Biochemist: The target is an RNA-binding protein from the Terrabacteria group, possibly one domain of a longer chain.
Target sequence: MINFKLETEYIELNKLLKVTQICSSGGIANHLITDKLVRVDGEIETRKRCKIRSGQRVTYKNKSILVE
Starting antibody Fv, heavy and light variable domains, each numbered sequentially: VH: EVQLVESGGGLVQPGGSLRLSCAASGLTDDDSASRWVRQAPGKGLEWVSLIRPLGTTYYADSVKGRFIISRHNSKNILYLQMNSLRAEDTAVYFCARVGSDDQSGVWGQGTAVTVSA VL: DIQLTQSPSFLSASVGDRVTITCRASQGDDSNAAWYQQKPGRAPKLLIYALDSLQSGVPSRFSGSGSGTVFTLTISSLQPEDFATYYCQQRDDYTRTFGQGTKLEIK

The two are predicted to dock like this:
Amino acid sequence: MINFKLETEYIELNKLLKVTQICSSGGIANHLITDKLVRVDGEIETRKRCKIRSGQRVTYKNKSILVE
Amino acid sequence: EVQLVESGGGLVQPGGSLRLSCAASGLTDDDSASRWVRQAPGKGLEWVSLIRPLGTTYYADSVKGRFIISRHNSKNILYLQMNSLRAEDTAVYFCARVGSDDQSGVWGQGTAVTVSA
Amino acid sequence: DIQLTQSPSFLSASVGDRVTITCRASQGDDSNAAWYQQKPGRAPKLLIYALDSLQSGVPSRFSGSGSGTVFTLTISSLQPEDFATYYCQQRDDYTRTFGQGTKLEIK
């Protein structure tokens, strides 16, 4: 479980995966997203720059990000 | 395997209130949003409400201010508190959750709500 | 809110036919589009998610596609069990809107 504290209204999904170190680069994050490997609130999300806000949970394999 | 069972439907007068419950059996994924969808007799599906994992709620315009989605502390029971009921709220109400391994959310069988004088 | 319009609202077809149902969104990206099947007295069943991914257990005769705000469900060779009502769904950040439905009946 990764807890990520938002200091803005939202963070883009690809950036969230990078800053939480699930991915080493934005390019890798983009590939995971477009390959239908990333879920937002349990649903597959394919929009690379999907806006993620407080109250949402992002998952990839066995890793989970709780966005606060 | 997760199964969802809705309950609490029935006949109610306009202006009345009713609380629907959705009990989950089996292991559930706490990472998923939960939702209510309704279907009026002979009509299509209408999204009603959504609650996200941390409790943020969203409502369709048609029910905003009258309906309240919530969860029990255990997160195995989803509720829909329906206030100020109107004839157009008459429908079968389904609860749904998304499964952990795909987008095929688990749906309950529905509970019927009839609002009439 | 996103408005979804399905066409046709009603479709009569024979077993073995190829049928296509179209959904037009008022705005947004079709990459998260989904299709559901519903038979009378039953809960909806997911067929297609994320535009073109086939849900597990759904026959390969079902397929999804789309571009921009338009997306389609295709059944390549209609079977007797496919007569049902079909709904498209698209989501934005907050809502999960359904189309009005397409009733597919036997000719």
């Amino acid at each position: 479980m990764i807890n990520f504290k938002l200091e803005t209204e939202y963070i883009e999904l690809n950036k969230l995966l990078k800053v939480t170190q699930i991915c080493s680069s934005g390019g890798i994050a983009n590939h995971l997203i477009t390959d239908k490997l990333v879920r937002v609130d349990g649903e597959i999300e394919t929009r690379k720059r999907c806006k993620i806000r407080s109250g949402q949970r992002v998952t990839y394999k066995n890793k989970s990000i709780l966005v606060e | 395997e997760v199964q969802l069972v809705e309950s609490g439907g029935g006949l109610v007068q306009p202006g009345g209130s009713l609380r629907l419950s959705c009990a989950a059996s089996g292991l559930t994924d706490d990472d998923s949003a939960s939702r209510w969808v309704r279907q009026a007799p002979g009509k299509g599906l209408e999204w009603v409400s959504l609650i996200r994992p941390l409790g943020t709620t969203y409502y369709a315009d048609s029910v905003k201010g009258r309906f309240i989605i919530s969860r029990h502390n255990s997160k195995n029971i989803l509720y829909l508190q329906m206030n100020s009921l109107r004839a157009e709220d008459t429908a079968v109400y389904f609860c749904a959750r998304v499964g952990s391994d795909d987008q095929s959310g688990v749906w309950g069988q529905g509970t019927a709500v009839t609002v009439s004088a | 809110d996103i408005q979804l319009t399905q066409s046709p609202s009603f479709l009569s077809a024979s077993v073995g036919d190829r049928v296509t149902i179209t959904c037009r969104a008022s705005q947004g990206d079709d990459s998260n589009a989904a299709w559901y099947q519903q038979k009378p007295g039953r809960a909806p069943k997911l067929l297609i998610y994320a535009l073109d991914s086939l849900q597990s257990g759904v026959p390969s005769r079902f397929s999804g596609s789309g571009s921009g705000t338009v997306f389609t469900l295709t059944i390549s060779s209609l079977q007797p069990e496919d007569f049902a009502t079909y709904y498209c769904q698209q989501r934005d950040d907050y809502t999960r809107t359904f189309g009005q439905g397409t009733k597919l009946e036997i000719k």
The structures here are models, and every verdict on binding is computed from how a structure predictor scored the interface; nothing is measured. First candidate: glutamine in place of heavy Asp101, in the third heavy loop. How does it fare?

Structural biologist: It is level with the starting design by the score, so the start remains the running best. Heavy Asp101 makes a hydrogen bond to the target's Arg39 through its backbone. With Gln101, only a marginal contact with Arg39 is left. Since the original bond does not use the side chain, the aspartate's charge may matter little here.

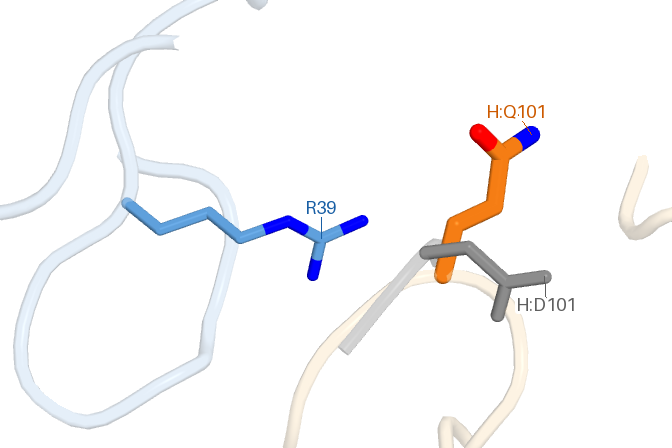
Glutamine in place of heavy Asp101, with the target's Arg39; the old side chain is gray, the new one orange and the target blue. Each close-up shows one of several predicted models, with close polar atoms joined by dashes; a bond that most other predictions lack is treated as absent in the text.

Biochemist: Next, the first heavy loop: serine in place of heavy Arg35. A long, charged side chain becomes a short, neutral one.

Structural biologist: By the score, nothing separates this candidate from the running best, which stays as it is. Heavy Arg35 forms a salt bridge with the target's Glu43, and Ser35 has no steady contact with the target. Elsewhere, heavy Ser100 gains a hydrogen bond to the target's Arg39 and light Ala50 settles against its Ile44, while light Asn32 loses a hydrogen bond to its Thr46. Light Arg91 and Arg96 also pair with Glu43 in the starting design, so heavy Arg35's charge may be partly redundant.

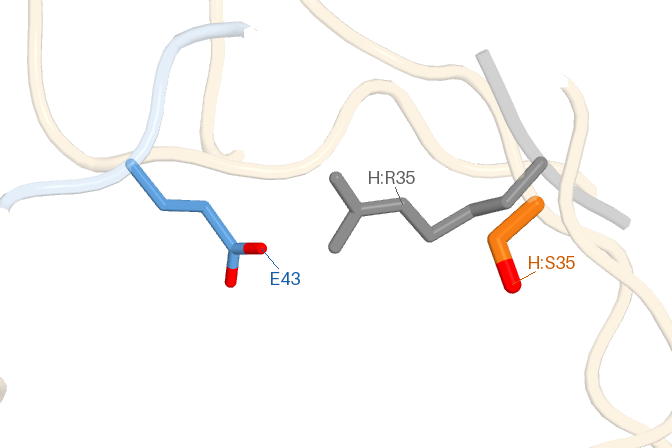
Serine in place of heavy Arg35, with the target's Glu43.

Biochemist: And valine in place of heavy Arg35, which is nonpolar rather than polar?

Structural biologist: Level again by the score, and the running best is unchanged. The salt bridge to the target's Glu43 disappears, and Val35 finds no steady partner. Serine and valine differ in polarity but share the loss of charge, so both results fit the idea that the other arginines cover for this one.

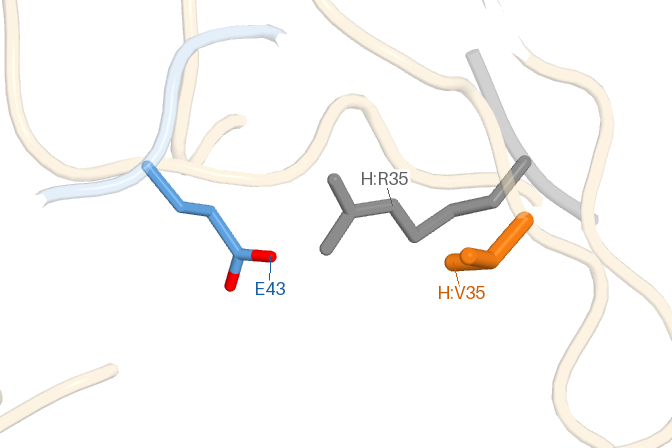
Valine in place of heavy Arg35, with the target's Glu43.

Biochemist: Now the light chain: asparagine in place of light Tyr49, a framework residue just before the second light loop.

Structural biologist: This candidate is inferior by the score, and the running best holds. Light Tyr49 rests against the target's Ile44. With Asn49, the model no longer places the residue reliably, so its new contacts can't be read. A likely reason is that a small polar side chain is a poor substitute for a broad aromatic one beside greasy Ile44.

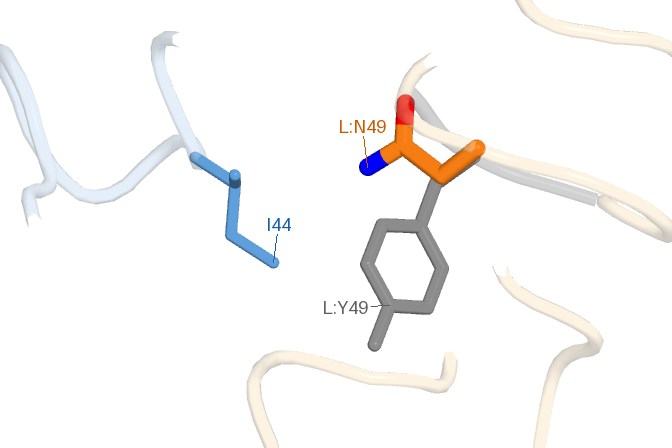
Asparagine in place of light Tyr49, with the target's Ile44.

Biochemist: The next candidate carries two swaps in the heavy chain: asparagine in place of Asp31, in the first loop, and asparagine in place of Gln103, in the third.

Structural biologist: The pair comes out level with the running best by the score, and is not carried forward. Heavy Asp31 lies against the target's Arg57; Asn31 does too, adding a hydrogen bond to Arg57 and contact with the target's Thr59. Heavy Gln103 sits on the target's Ile44, whereas Asn103 hydrogen-bonds to its Arg39. Heavy Arg52 and Leu54 also gain hydrogen bonds, to the target's Gln56 and Gly55. Perhaps the new bonds only make up for losing a negative charge near Arg57 and a contact on Ile44, but the two swaps can't be separated.

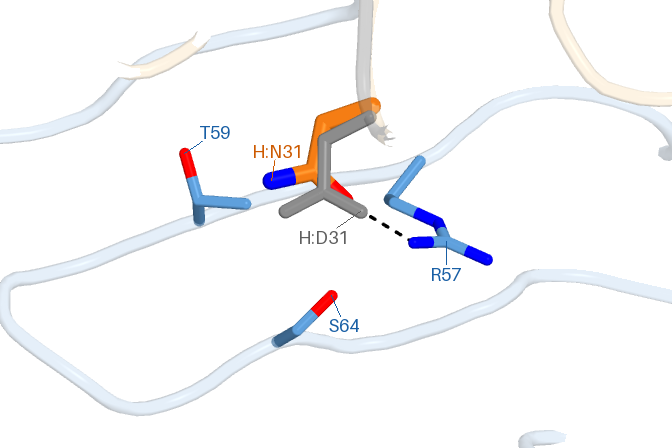
Asparagine in place of heavy Asp31, with the target's Arg57, Thr59 and Ser64.

Biochemist: In the second heavy loop, threonine in place of heavy Arg52.

Structural biologist: By the score this one is superior, and it becomes the running best. Heavy Arg52 has a salt bridge with the target's Asp41 and lies along its Gln56. Thr52 gives those up, and its side chain hydrogen-bonds to the backbone of the target's Gly55. Nearby, heavy Leu54 and Thr56 gain hydrogen bonds to the target's Gly55 and Ser54, although light Asp93 loses its salt bridge with Arg47. A compact polar side chain may simply suit this spot better than a long charged one.

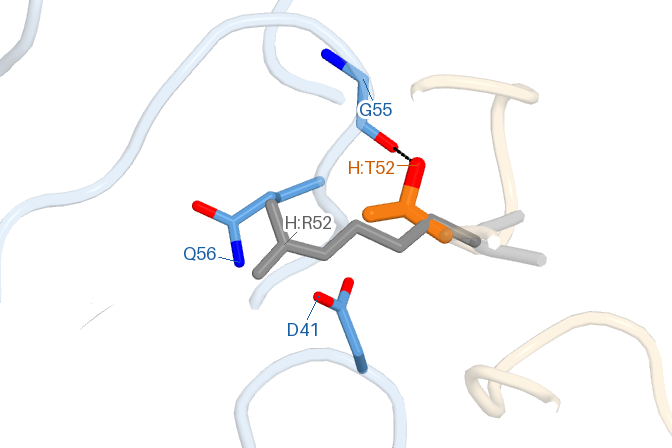
Threonine in place of heavy Arg52, with the target's Asp41, Gly55 and Gln56.

Biochemist: With heavy Thr52 in place, consider glycine in place of light Asn32, in the first light loop.

Structural biologist: The score calls it level, so the running best stands. Light Asn32 hydrogen-bonds to the target's Glu45 and Thr46. Gly32, which has no side chain, leaves only a faint contact with Thr46. The inference is that those hydrogen bonds add little to the predicted binding.

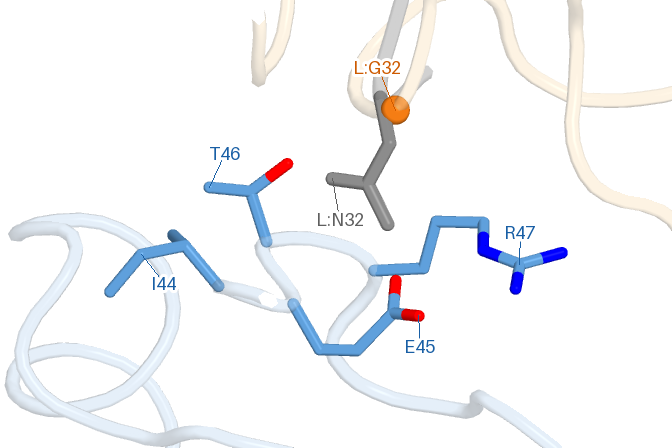
Glycine in place of light Asn32, with the target's Ile44, Glu45, Thr46 and Arg47.

Biochemist: Another double candidate: histidine in place of heavy Tyr58, at the end of the second heavy loop, with glycine in place of light Asp30, in the first light loop.

Structural biologist: It is far inferior by the score, and the running best is kept. The contacts don't explain why. Neither heavy Tyr58 nor light Asp30 has a steady contact with the target beforehand, and neither replacement is placed with confidence afterwards. The drop belongs to the pair; nothing shows which swap is to blame.

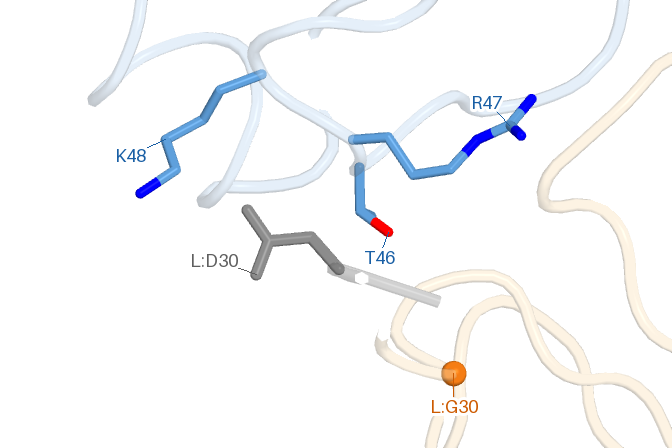
Glycine in place of light Asp30, laid onto the earlier design's pose, with the target's Thr46, Arg47 and Lys48.

Biochemist: Back in the second heavy loop, asparagine in place of heavy Pro53.

Structural biologist: Inferior by the score, so heavy Pro53 stays in the running best. The proline nestles against the target's Asp41 and Arg57, while the position of Asn53 is too uncertain to interpret. Losing a compact nonpolar surface for a polar amide is a plausible cause.

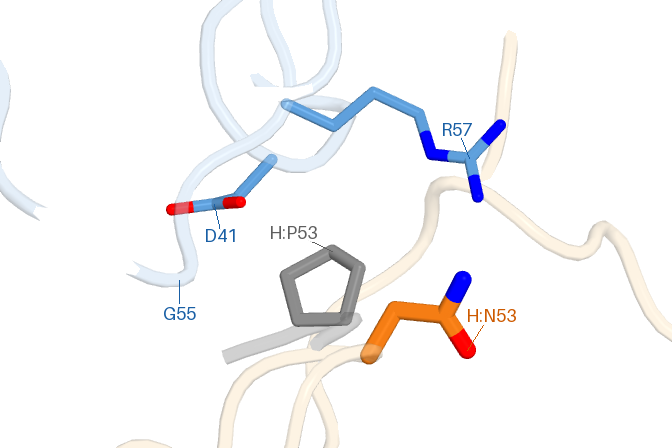
Asparagine in place of heavy Pro53, with the target's Asp41, Gly55 and Arg57.

Biochemist: Two swaps together, one per chain: glycine in place of heavy Asp102 and lysine in place of light Arg91, both in third loops.

Structural biologist: Together they are superior by the score, and both go into the new running best. Heavy Asp102 has no steady target contact; Gly102 forms a backbone-to-backbone hydrogen bond with the target's Ile44. Light Arg91 has a salt bridge with the target's Glu43 and a hydrogen bond to the backbone of Ile44. Lys91 bridges both Glu43 and Glu45, and its backbone hydrogen-bonds to the target's Arg47. The second loop of the heavy chain shifts too, losing some contacts and gaining one with Gln56. A positive charge suits the two glutamates, but either swap, or both, could be behind the gain.

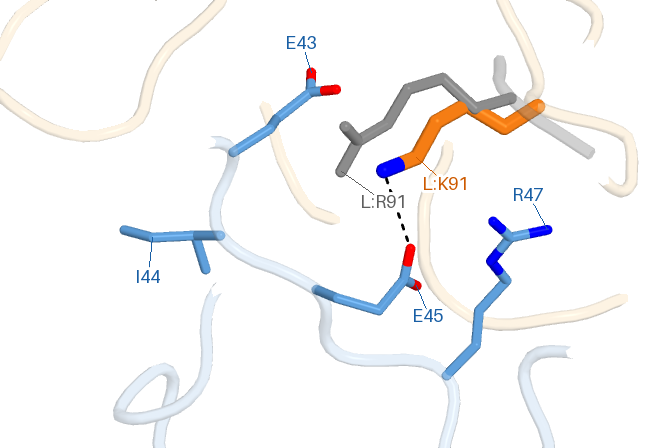
Lysine in place of light Arg91, with the target's Glu43, Ile44, Glu45 and Arg47.

Biochemist: Staying in the third heavy loop, proline in place of heavy Val98.

Structural biologist: This candidate is far superior by the score and becomes the running best. Yet the contacts at the position hardly change: Val98 and Pro98 both sit against the target's Gly42 and Glu43. Around them, heavy Ala33 gains contact with the target's Asp41, heavy Pro53 with its Arg57, and heavy Leu54 a backbone hydrogen bond with Gly55; heavy Thr52 and Leu54 each lose a contact. Those shifts are modest, and they don't account for so large a gain.

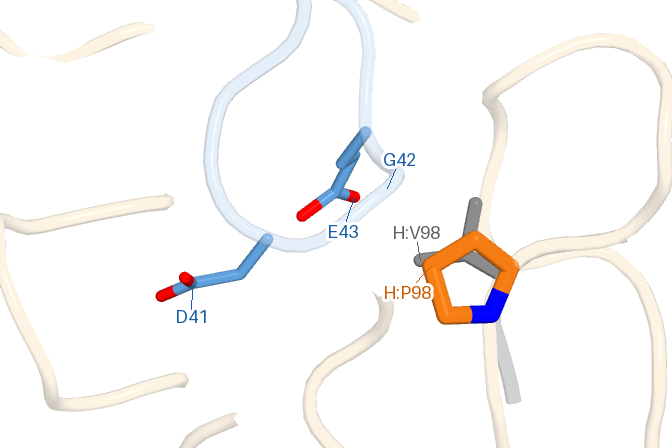
Proline in place of heavy Val98, with the target's Asp41, Gly42 and Glu43.

Biochemist: In the first heavy loop, phenylalanine in place of heavy Ser32.

Structural biologist: By the score it is level with the running best, which remains in place. Heavy Ser32 only grazes the target's Asp41 and Gly42, and Phe32 does no more. The added aromatic bulk seems to find nothing to bury itself against.

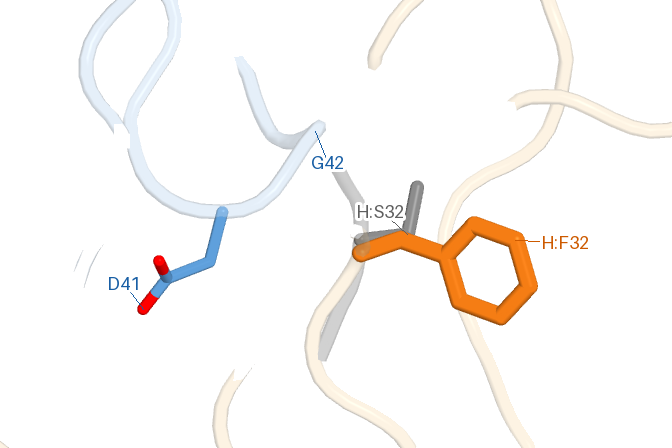
Phenylalanine in place of heavy Ser32, with the target's Asp41 and Gly42.

Biochemist: In the third light loop, serine in place of light Asp93.

Structural biologist: That is inferior by the score, and the running best keeps its aspartate. Light Asp93 has a salt bridge with the target's Arg53 and lies against its Lys51. Ser93 has hydrogen bonds to Lys51, Arg53 and Gln56, but no charge; heavy Thr56 also loses its bond to the target's Ser54. Next to a lysine and an arginine, the missing negative charge probably costs more than the new hydrogen bonds return.

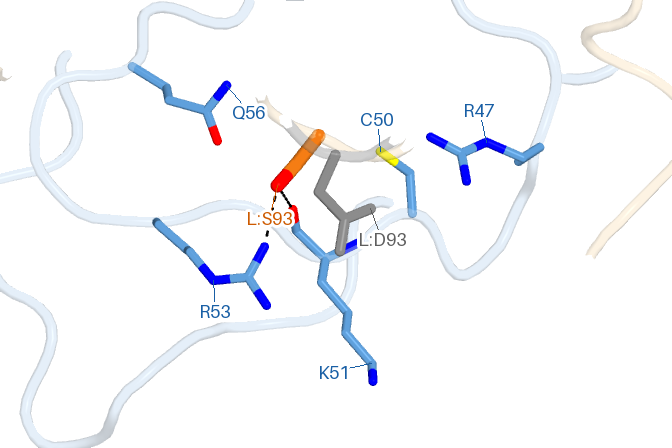
Serine in place of light Asp93, with the target's Arg47, Cys50, Lys51, Arg53 and Gln56.

Biochemist: Return to heavy Ser32, this time with glutamate in its place.

Structural biologist: Here the candidate is inferior by the score and is set aside. Glu32 still only grazes the target's Asp41 and Gly42, and new light-chain contacts with the target's Thr46 and Lys36 don't rescue it. A negative charge close to Asp41 is probably repelled, which would fit with neutral Phe32 being tolerated.

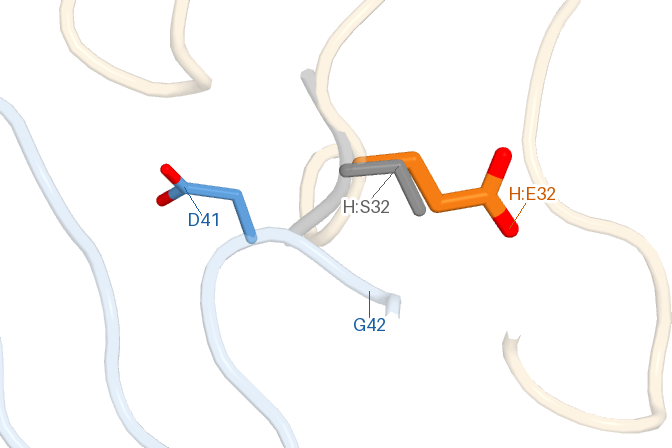
Glutamate in place of heavy Ser32, with the target's Asp41 and Gly42.

Biochemist: Phenylalanine in place of heavy Ser32 again, now combined with aspartate in place of heavy Ser100, in the third heavy loop.

Structural biologist: The combination is inferior by the score, leaving the running best untouched. Phe32 alone is level, so suspicion falls on Asp100, by itself or in combination. Heavy Ser100 has a backbone hydrogen bond to the target's Arg39, and Asp100 keeps only a slight contact there. Light Asn32 loses its bond to the target's Thr46, while light Asp52 gains a salt bridge with Lys36. An acid near Arg39 ought to suit on charge alone, so the contacts give no full explanation.

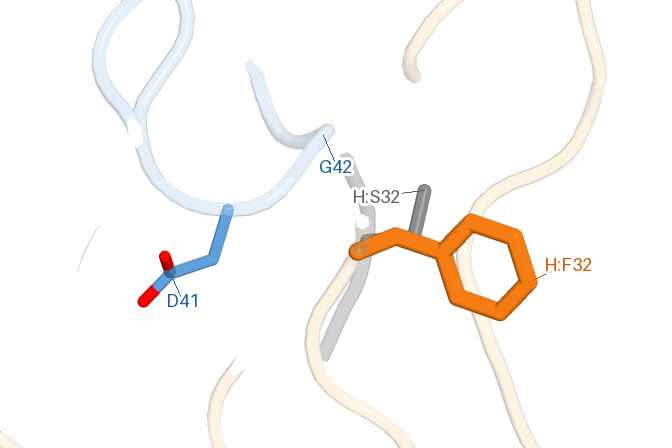
Phenylalanine in place of heavy Ser32, from the candidate that also changes heavy Ser100, with the target's Asp41 and Gly42.

Biochemist: In the first light loop, tyrosine in place of light Ser31.

Structural biologist: Level by the score, with no change to the running best. Both Ser31 and Tyr31 just brush the target's Arg47. The larger aromatic ring gains no real contact, so its size is probably wasted at this edge.

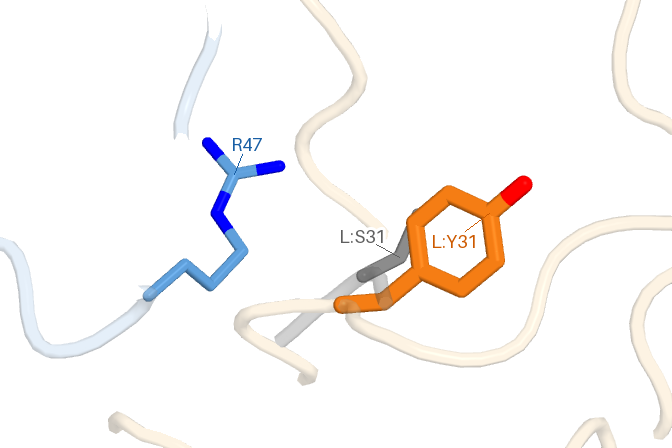
Tyrosine in place of light Ser31, with the target's Arg47.

Biochemist: Which design stands at the end?

Structural biologist: The one with heavy Thr52, Pro98 and Gly102 and light Lys91. It is far superior to the starting design by the score, though its modelled interface earns only moderate confidence.
Final heavy and light sequences: VH: EVQLVESGGGLVQPGGSLRLSCAASGLTDDDSASRWVRQAPGKGLEWVSLITPLGTTYYADSVKGRFIISRHNSKNILYLQMNSLRAEDTAVYFCARPGSDGQSGVWGQGTAVTVSA VL: DIQLTQSPSFLSASVGDRVTITCRASQGDDSNAAWYQQKPGRAPKLLIYALDSLQSGVPSRFSGSGSGTVFTLTISSLQPEDFATYYCQQKDDYTRTFGQGTKLEIK

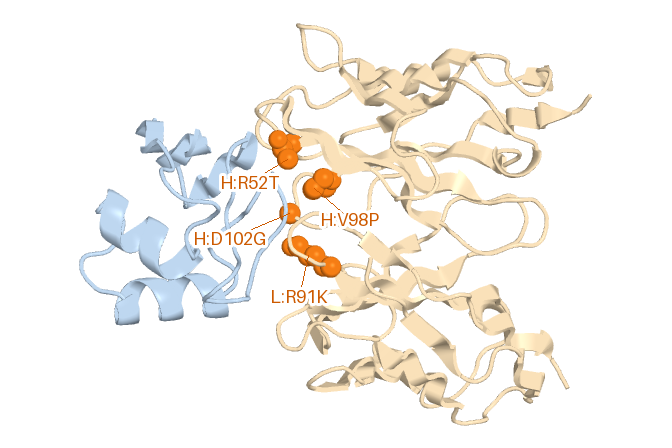
The whole final complex, with the target pale blue, the binder pale orange and the side chains that differ from the start shown as orange spheres.

Biochemist: So what does this target want from a binder?

Structural biologist: The predictions favor matching its charges locally. Around the target's Glu43 and Glu45, they favor a positive side chain at light 91, where lysine arrives in a superior pair, though its own share is unknown. Light Arg96 also pairs with Glu43 but is never varied. Heavy Arg35 looks dispensable, at least in the starting design. Near the target's Lys51 and Arg53, light 93 should stay acidic.

Beside the target's Asp41, the predictions favor compact side chains: proline at heavy 53, and threonine rather than arginine at heavy 52. Proline is also strongly favored at heavy 98, against Gly42 and Glu43, for reasons the contacts don't reveal. Heavy 32 accepts serine or phenylalanine, but glutamate is best avoided. For the target's Ile44, keep the aromatic ring at light 49; asparagine there is predicted to be worse.

Some advice stays tentative. Glycine at heavy 102 shares its credit with light Lys91, aspartate at heavy 100 looks risky, and changing heavy Tyr58 and light Asp30 together is best avoided, although neither is tested alone. Light 31, light 32 and heavy 101 tolerate the swaps tried, so they offer freedom more than predicted gain.